Sequence variants of a nanobody against YqjI

The target, the bacterial transcriptional regulator YqjI: MNSQLFAGTLEMLILELVSEGPTYGYEITQQVTNRSSNEFELKEGSLYPALHKMQRKKLLKSFWREVDGRRRKYYELTIQGQKALNEKRQEWKQFSSAIDRILGAQSGLA

The starting nanobody, numbered sequentially along its chain: EVQLVESGGGLVQPGGSLRLSCAASGFTIRYKFMSWVRQAPGKGLEWIGTIDYDGDRDYNPSLKSLVTISRDNSKNTLYLQMNSLRAEDTATYYCAAHFFDTPELDGYGMEYWGQGTTVTVSS

Here is the predicted structure of the unmutated complex.
Amino acid sequence: MNSQLFAGTLEMLILELVSEGPTYGYEITQQVTNRSSNEFELKEGSLYPALHKMQRKKLLKSFWREVDGRRRKYYELTIQGQKALNEKRQEWKQFSSAIDRILGAQSGLA
Amino acid sequence: EVQLVESGGGLVQPGGSLRLSCAASGFTIRYKFMSWVRQAPGKGLEWIGTIDYDGDRDYNPSLKSLVTISRDNSKNTLYLQMNSLRAEDTATYYCAAHFFDTPELDGYGMEYWGQGTTVTVSS
């Protein structure tokens, strides 16, 4: 997978996963791998710089929580984060549709 | 080569204070969760606390009033300040770096461990 293309979508992917409920870093990496059918491999070295940047942009907030005897740092979506996700989904739809039209696809996104 | 090297251990009197350092080489601590863990003679590992990449700290509730964890990313170094030391605080103190949000005290999930520094509190 082209690393620049993946890096350009990483924030949107994280926002999507966190929008489904509070989650933690390891789970985010597993969901990215699983939902992409192994097409994307999100490693901690890419994940945590992105999470740090998104927290500084106030798109996420975090808290420590004990679940099943483990202390984990959870992330949840802020109101600003939900707004950013909606904007990124729309941008992606427009971008991918435009690409499909140039490539000759009749149905848009496949 | 990745290394974590603890220092600052030694003999201290009850009621005293001590500051431990953990210098990292071969990687940056900038985006790592960093933890302190200790092991008293003949005992299991005891988690002391964790500091994240933003400086947010989580401590073992039984130790939280006695310890402070800090980091200096420019020196690639983690610190543990301990106050009001007691004989039961005699242990080998380890630092650990891990990429995910919790230390695994049984070694699961910890990426790098130091060799430890020994603190002895004489009673």
């Amino acid at each position: 997978m082209n690393s620049q293309l993946f890096a350009g979508t990483l924030e949107m992917l994280i926002l999507e996963l966190v929008s489904e409920g509070p989650t933690y870093g390891y789970e985010i990496t597993q969901q990215v791998t699983n939902r992409s059918s192994n097409e994307f491999e999100l490693k901690e070295g890419s994940l945590y710089p992105a999470l740090h940047k998104m927290q500084r942009k106030k798109l996420l907030k975090s808290f420590w929580r004990e679940v099943d005897g483990r202390r984990r740092k959870y992330y949840e979506l802020t109101i600003q984060g939900q707004k950013a996700l909606n904007e990124k989904r729309q941008e992606w739809k427009q971008f991918s549709s435009a690409i499909d039209r140039i490539l000759g696809a009749q149905s848009g996104l496949a | 080569e990745v290394q974590l090297v603890e220092s600052g251990g030694g003999l201290v009197q009850p009621g005293g204070s001590l500051r431990l350092s953990c210098a990292a080489s071969g990687f940056t601590i900038r985006y790592k969760f960093m933890s302190w863990v200790r092991q008293a003679p003949g005992k299991g590992l005891e988690w002391i606390g964790t500091i994240d990449y933003d400086g947010d700290r989580d401590y073992n509730p039984s130790l939280k009033s006695l310890v402070t964890i800090s980091r200096d990313n420019s020196k690639n170094t983690l610190y543990l300040q301990m106050n009001s030391l007691r004989a039961e605080d005699t242990a080998t103190y380890y630092c650990a770096a891990h990429f995910f949000d919790t230390p695994e005290l049984d070694g699961y999930g910890m990426e790098y461990w130091g060799q430890g520094t020994t603190v002895t509190v004489s009673s």

All structures and the effects of all edits were inferred from computational predictions, not measured.

1. Relative to the starting design, F99Y in CDR3 was predicted to disfavor complex formation with YqjI. The edit added a hydroxyl to an aromatic ring, but neither version could be placed reliably on the target, so no contact explained the result. The starting sequence remained the working design.

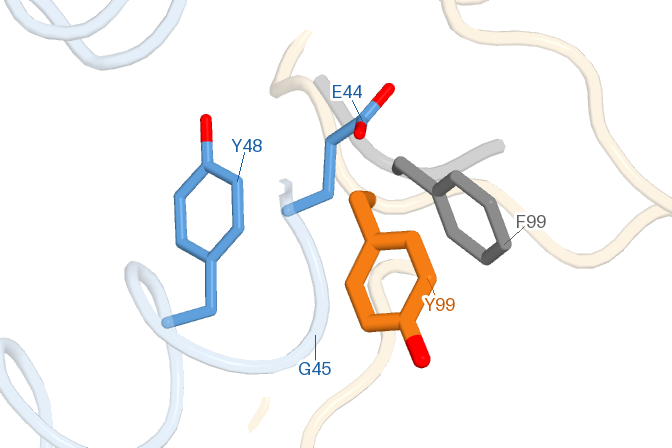
F99Y is shown with target E44, G45 and Y48, with the old side chain in gray, the new one in orange and target residues in blue. Each close-up shows one of several predicted models, with close polar atoms joined by dashes; the text follows the consensus of the predictions, so the two can differ.

2. F100L/E104T, both in CDR3, weakened predicted binding. The pair removed an aromatic ring and a negative charge. With the nanobody's placement still uncertain, the loss could not be traced to either edit, and neither was kept.

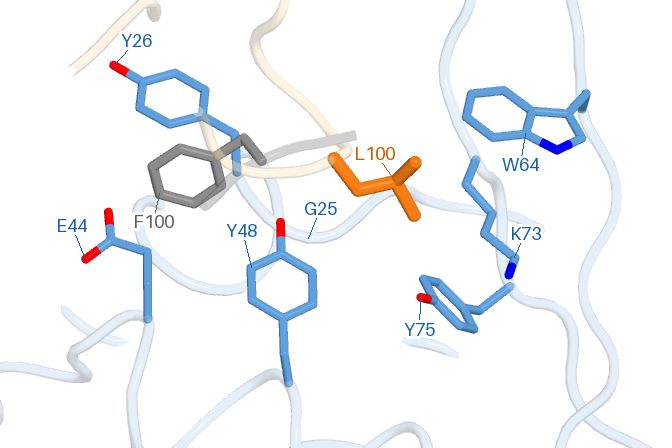
F100L is shown with target residues including Y26, E44, Y48 and W64.

3. The variant with P103V in CDR3 was predicted to bind far more tightly than the working design. The nanobody now took up a well-defined position, with V103 lightly brushing target G69, R70 and R71, where a loop runs into a strand. Such faint contact suggested that the benefit lay in the backbone: proline restricts its shape and lacks an amide hydrogen, whereas valine suits an extended chain that can pair with a strand. P103V entered the working design.

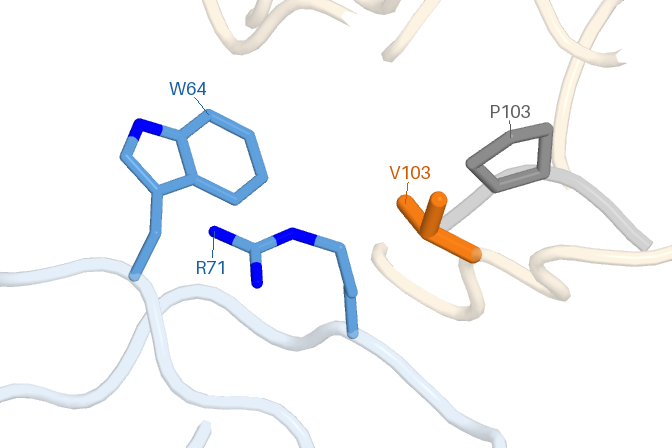
P103V is shown with target W64 and R71.

4. Y53I/V103Y, in CDR2 and CDR3, was predicted to strongly disfavor complex formation. Binder Y53 had rested against Y48 and H52 on a target helix and hydrogen bonded to target Q55 and Y75, but the variant had no dependable placement. Isoleucine could not supply those hydrogen bonds, and tyrosine may have been too bulky at 103, though the two effects could not be separated. Both edits were dropped.

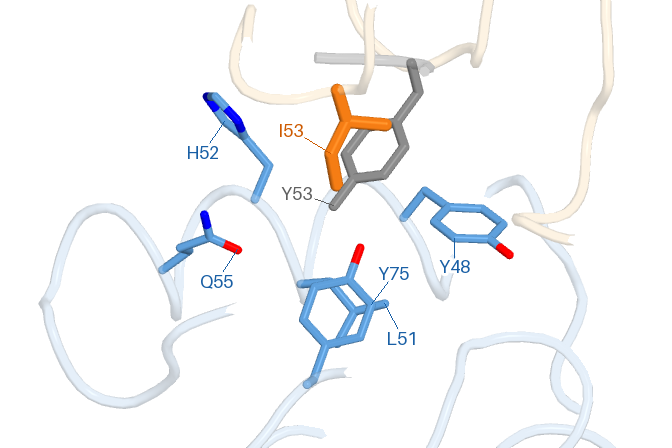
Y53I is shown with target Y48, L51, H52, Q55 and Y75.

5. H98V in CDR3 strengthened predicted binding. Histidine and valine each only grazed target E44, and the contacts changed further along the loop. Binder D101 gained a hydrogen bond to target Y48 and lost its salt bridge to target R72, binder T102 settled against target R70, and binder F100 left target K43. The smaller, branched side chain therefore probably helped indirectly, by altering how CDR3 sat. H98V was carried forward.

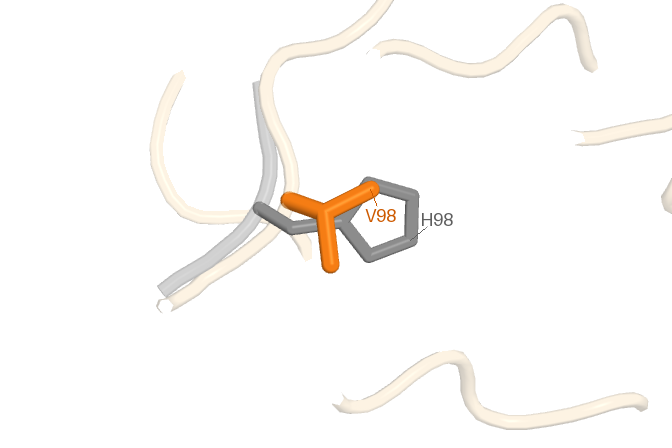
H98V is shown alone, with no target residue near enough to be drawn.

6. The R57L/D101V variant was expected to bind far less tightly than the working design. R57 in CDR2 had merely skimmed target W64. D101 in CDR3 had lain against target Y24 and G25, hydrogen bonding to target Y48 and to the backbone of G25 and Y26. Aspartate suits the exposed amides at the start of a helix, which valine's side chain cannot satisfy. D101V was thus the likelier, though unproven, reason that the variant lost its defined position. Neither edit was kept.

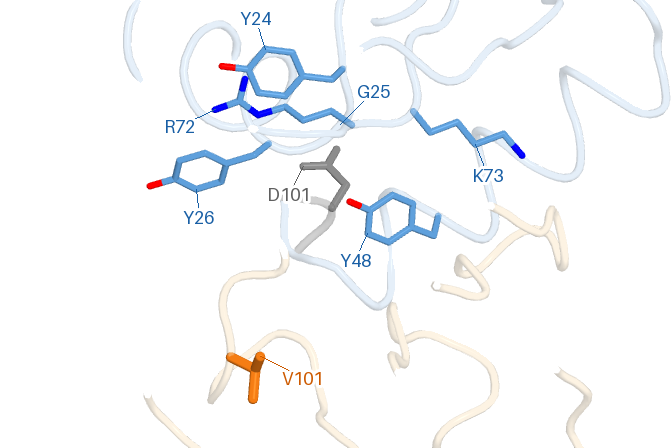
D101V is laid onto the earlier pose, with target residues including Y24, G25, Y26 and Y48.

7. V103I in CDR3 seemed to leave predicted complex formation about unaffected. In the working design, the backbone of V103 hydrogen bonded to that of target R71. Isoleucine preserved this bond and added packing against the same residue to no clear benefit, suggesting that backbone pairing mattered more than extra bulk. Valine stayed.

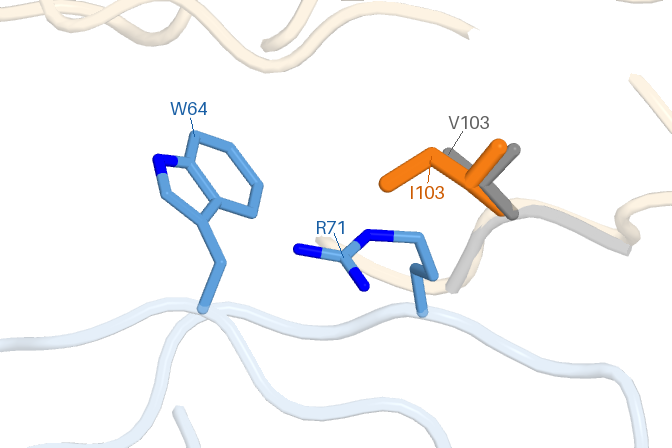
V103I is shown beside target W64 and R71.

8. F100L, this time alone, weakened modelled binding. The CDR3 phenylalanine had nestled among target Y26, T29, E44, L47 and Y48, all in helices, with a backbone hydrogen bond to E44. Leucine retained only the packing with target Y26 and E44, so it apparently filled this surface less well than the broad ring. The working design kept F100.

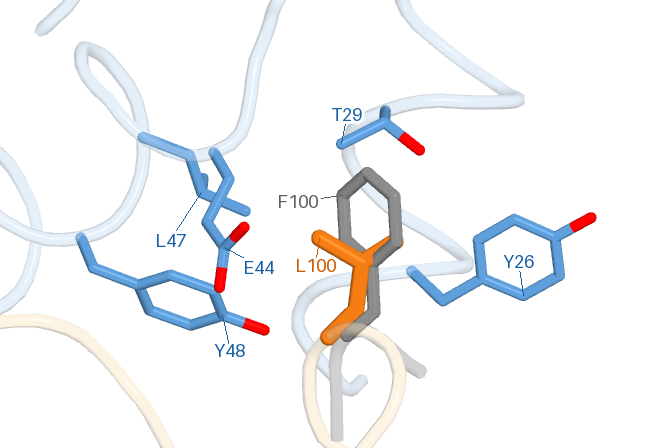
F100L is shown with target Y26, T29, E44, L47 and Y48.

9. The E104D variant was predicted to bind about as tightly as the working design. E104 in CDR3 had lain along target R70 and formed a salt bridge with it, whereas the shorter aspartate scarcely reached target G69 and R70. That salt bridge seemed to contribute little, as is common for charge pairs open to water. The edit was not adopted.

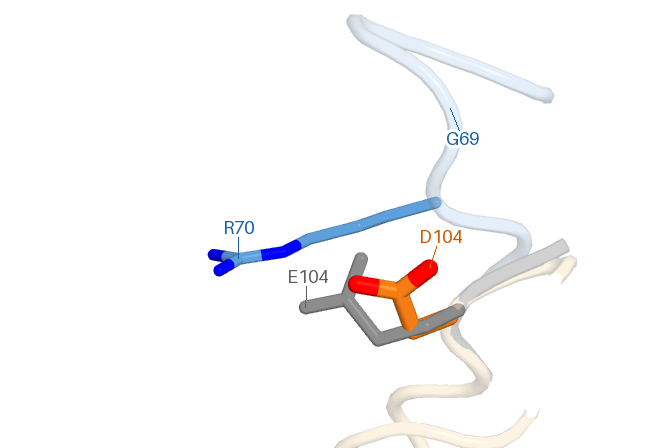
E104D is shown with target G69 and R70.

10. Relative to the working design, Y53R in CDR2 was computed to greatly disfavor complex formation. The tyrosine had contacted target Y48 and H52 and hydrogen bonded to target Y75, while the arginine variant could not be positioned with confidence. A long, positive side chain may have been hard to accommodate at a site already rich in lysine and arginine. The edit was discarded.

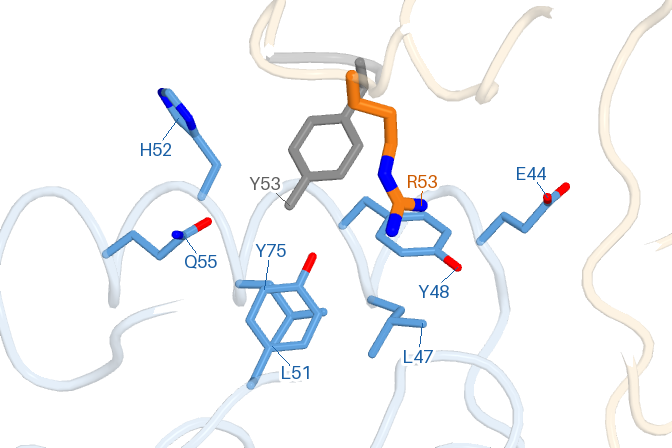
Y53R is laid onto the earlier pose, with target residues including Y48, H52, Q55 and Y75.

11. R57G/F100R, in CDR2 and CDR3, left predicted binding roughly unchanged. Binder position 57 stayed in marginal contact with target W64. R100 gave up most of the phenylalanine's contacts but lay against target Y26 and hydrogen bonded to it. Elsewhere, binder Y31 gained packing with target E44 and G45, as did binder D58 with target R71. Binder Y53 lost its contacts with target H52 and Y75, and binder D56 its packing with target W64. This rearrangement may have offset the missing ring, although neither edit's share was isolated. The working design stood.

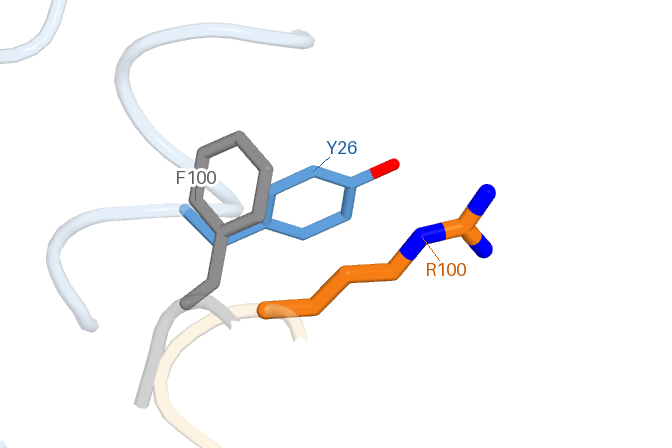
F100R is shown with target Y26, with the old binder laid onto the new pose.

12. The Y53S/L105I variant was predicted to bind more tightly than the working design. S53 in CDR2 gave up the tyrosine's contacts for a faint touch on target Y48, and binder Y31 shifted from target Y48 to E44 and G45. In CDR3, I105 matched leucine in lying against target E66, G69 and R71, with a hydrogen bond between its backbone and that of G69. Tyrosine at 53 was evidently dispensable here. Serine may have let the nanobody settle differently, or isoleucine may have steadied the extended loop, but neither could be credited alone. Both were carried forward.

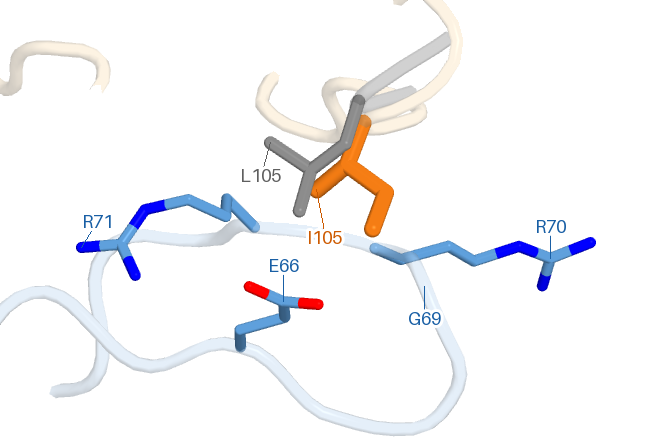
L105I is shown with target E66, G69, R70 and R71.

13. D54Y/D101G was predicted to sharply disfavor complex formation. D54 in CDR2 had leaned on target H52, and D101 in CDR3 had held its hydrogen bonds to target G25, Y26 and Y48. No reliable arrangement emerged for the variant. Glycine removed the carboxylate and probably loosened the loop, consistent with trial 6, but the bulky tyrosine at 54 could also have contributed. The pair was dropped.

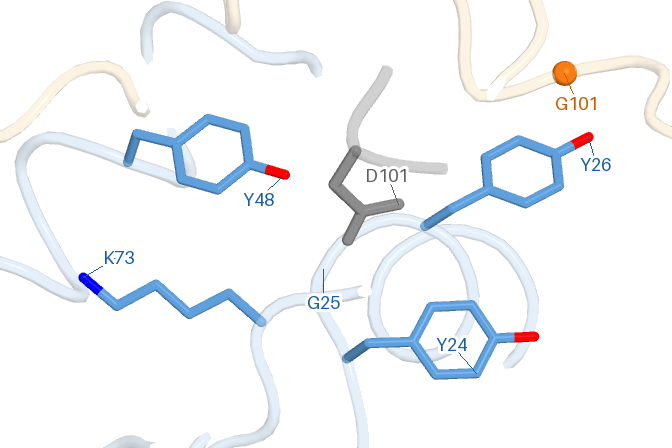
D101G is laid onto the earlier pose, with target Y24, G25, Y26, Y48 and K73.

14. D54S/T102P greatly weakened predicted binding and left the nanobody's placement uncertain. Binder D54 had met target H52, while T102 in CDR3 had sat against R70 and R72 of the target strand and hydrogen bonded to R72. Proline lacks threonine's hydroxyl and may have distorted the backbone, as suspected at 103, though a cost from D54S could not be excluded. Neither edit was retained.

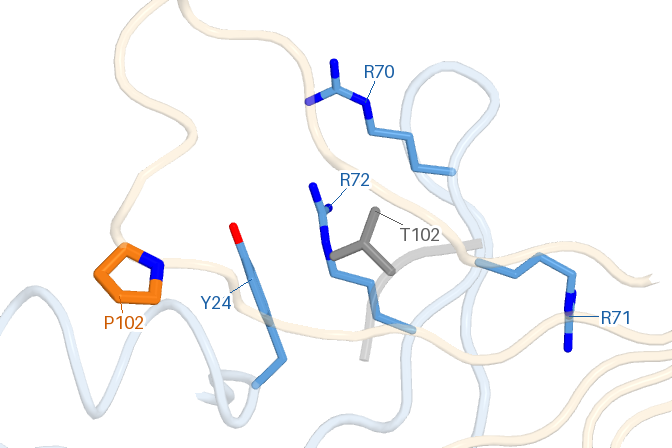
T102P is laid onto the earlier pose, with target Y24, R70, R71 and R72.

15. The F33S variant was expected to bind far less tightly than the working design. F33 in CDR1 had bridged Y48 on the target's helix and W64 and K73 on its strands. With serine, no well-defined complex was found, probably because a small polar group could not replace the ring's hydrophobic packing. F33 stayed.

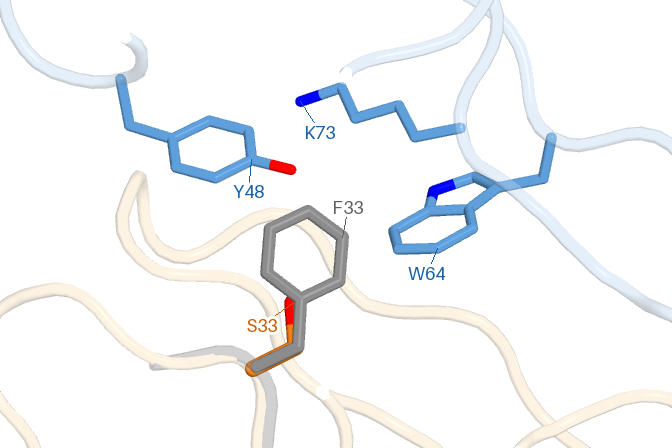
F33S is laid onto the earlier pose, with target Y48, W64 and K73.

16. D52G/D58V, both in CDR2, was computed to strongly disfavor complex formation. Both aspartates had rested on target W64, with D52 forming a salt bridge to target K73 and D58 to target R71. The variant could not be placed reliably, plausibly because it had lost negative charge opposite this basic strand. The separate costs were unknown, and both edits were discarded.

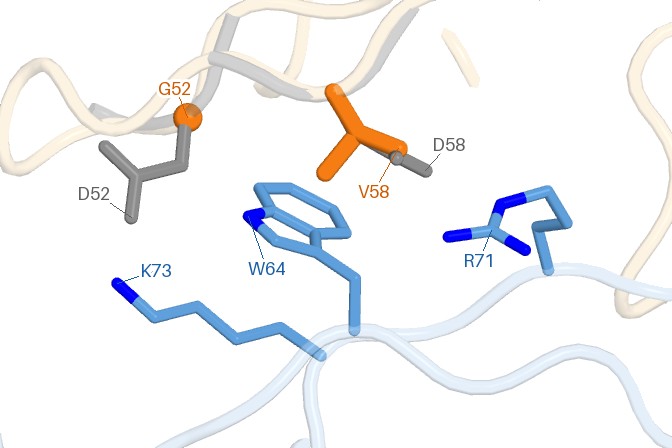
D52G/D58V is laid onto the earlier pose, with target W64, R71 and K73.

The best design overall carried Y53S/H98V/P103V/L105I. It had a confidently modelled interface and was predicted to bind far more tightly than the start.

Its sequence: EVQLVESGGGLVQPGGSLRLSCAASGFTIRYKFMSWVRQAPGKGLEWIGTIDSDGDRDYNPSLKSLVTISRDNSKNTLYLQMNSLRAEDTATYYCAAVFFDTVEIDGYGMEYWGQGTTVTVSS

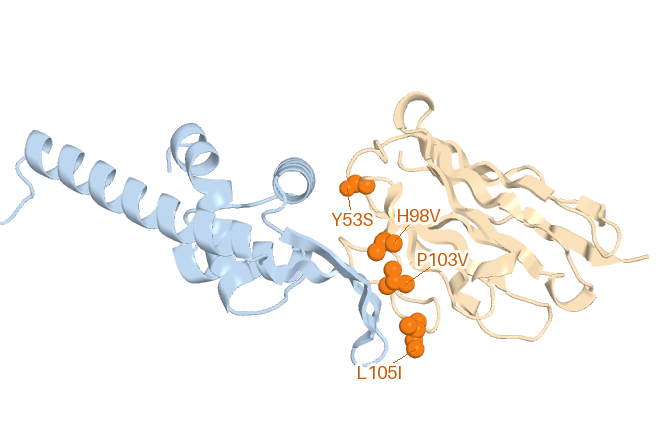
The final complex is shown with the target in pale blue, the binder in pale orange and the side chains that differ from the start as orange spheres.

The predictions favored a CDR3 able to run along target G69 to R72, with backbone hydrogen bonds from binder 103 and 105. Valine or isoleucine suited 103, isoleucine was accommodated at 105, and valine at 98 seemed to help indirectly. They also favored phenylalanine at binder 33, against target Y48 and W64, and preferred it to leucine at 100, although arginine there was tolerated alongside R57G.

Aspartates at binder 52, 56 and 58 complemented target K73 and R71, and binder D101 held the target backbone at G25 and Y26. Support for these acids came from contacts and paired edits only, and the salt bridge from binder E104 appeared optional. Serine at binder 53 was favored together with I105. The predictions argued against proline at 103 and probably 102, arginine at 53, serine at 33, and edits that stripped the aspartates from 52 and 58 or from 101.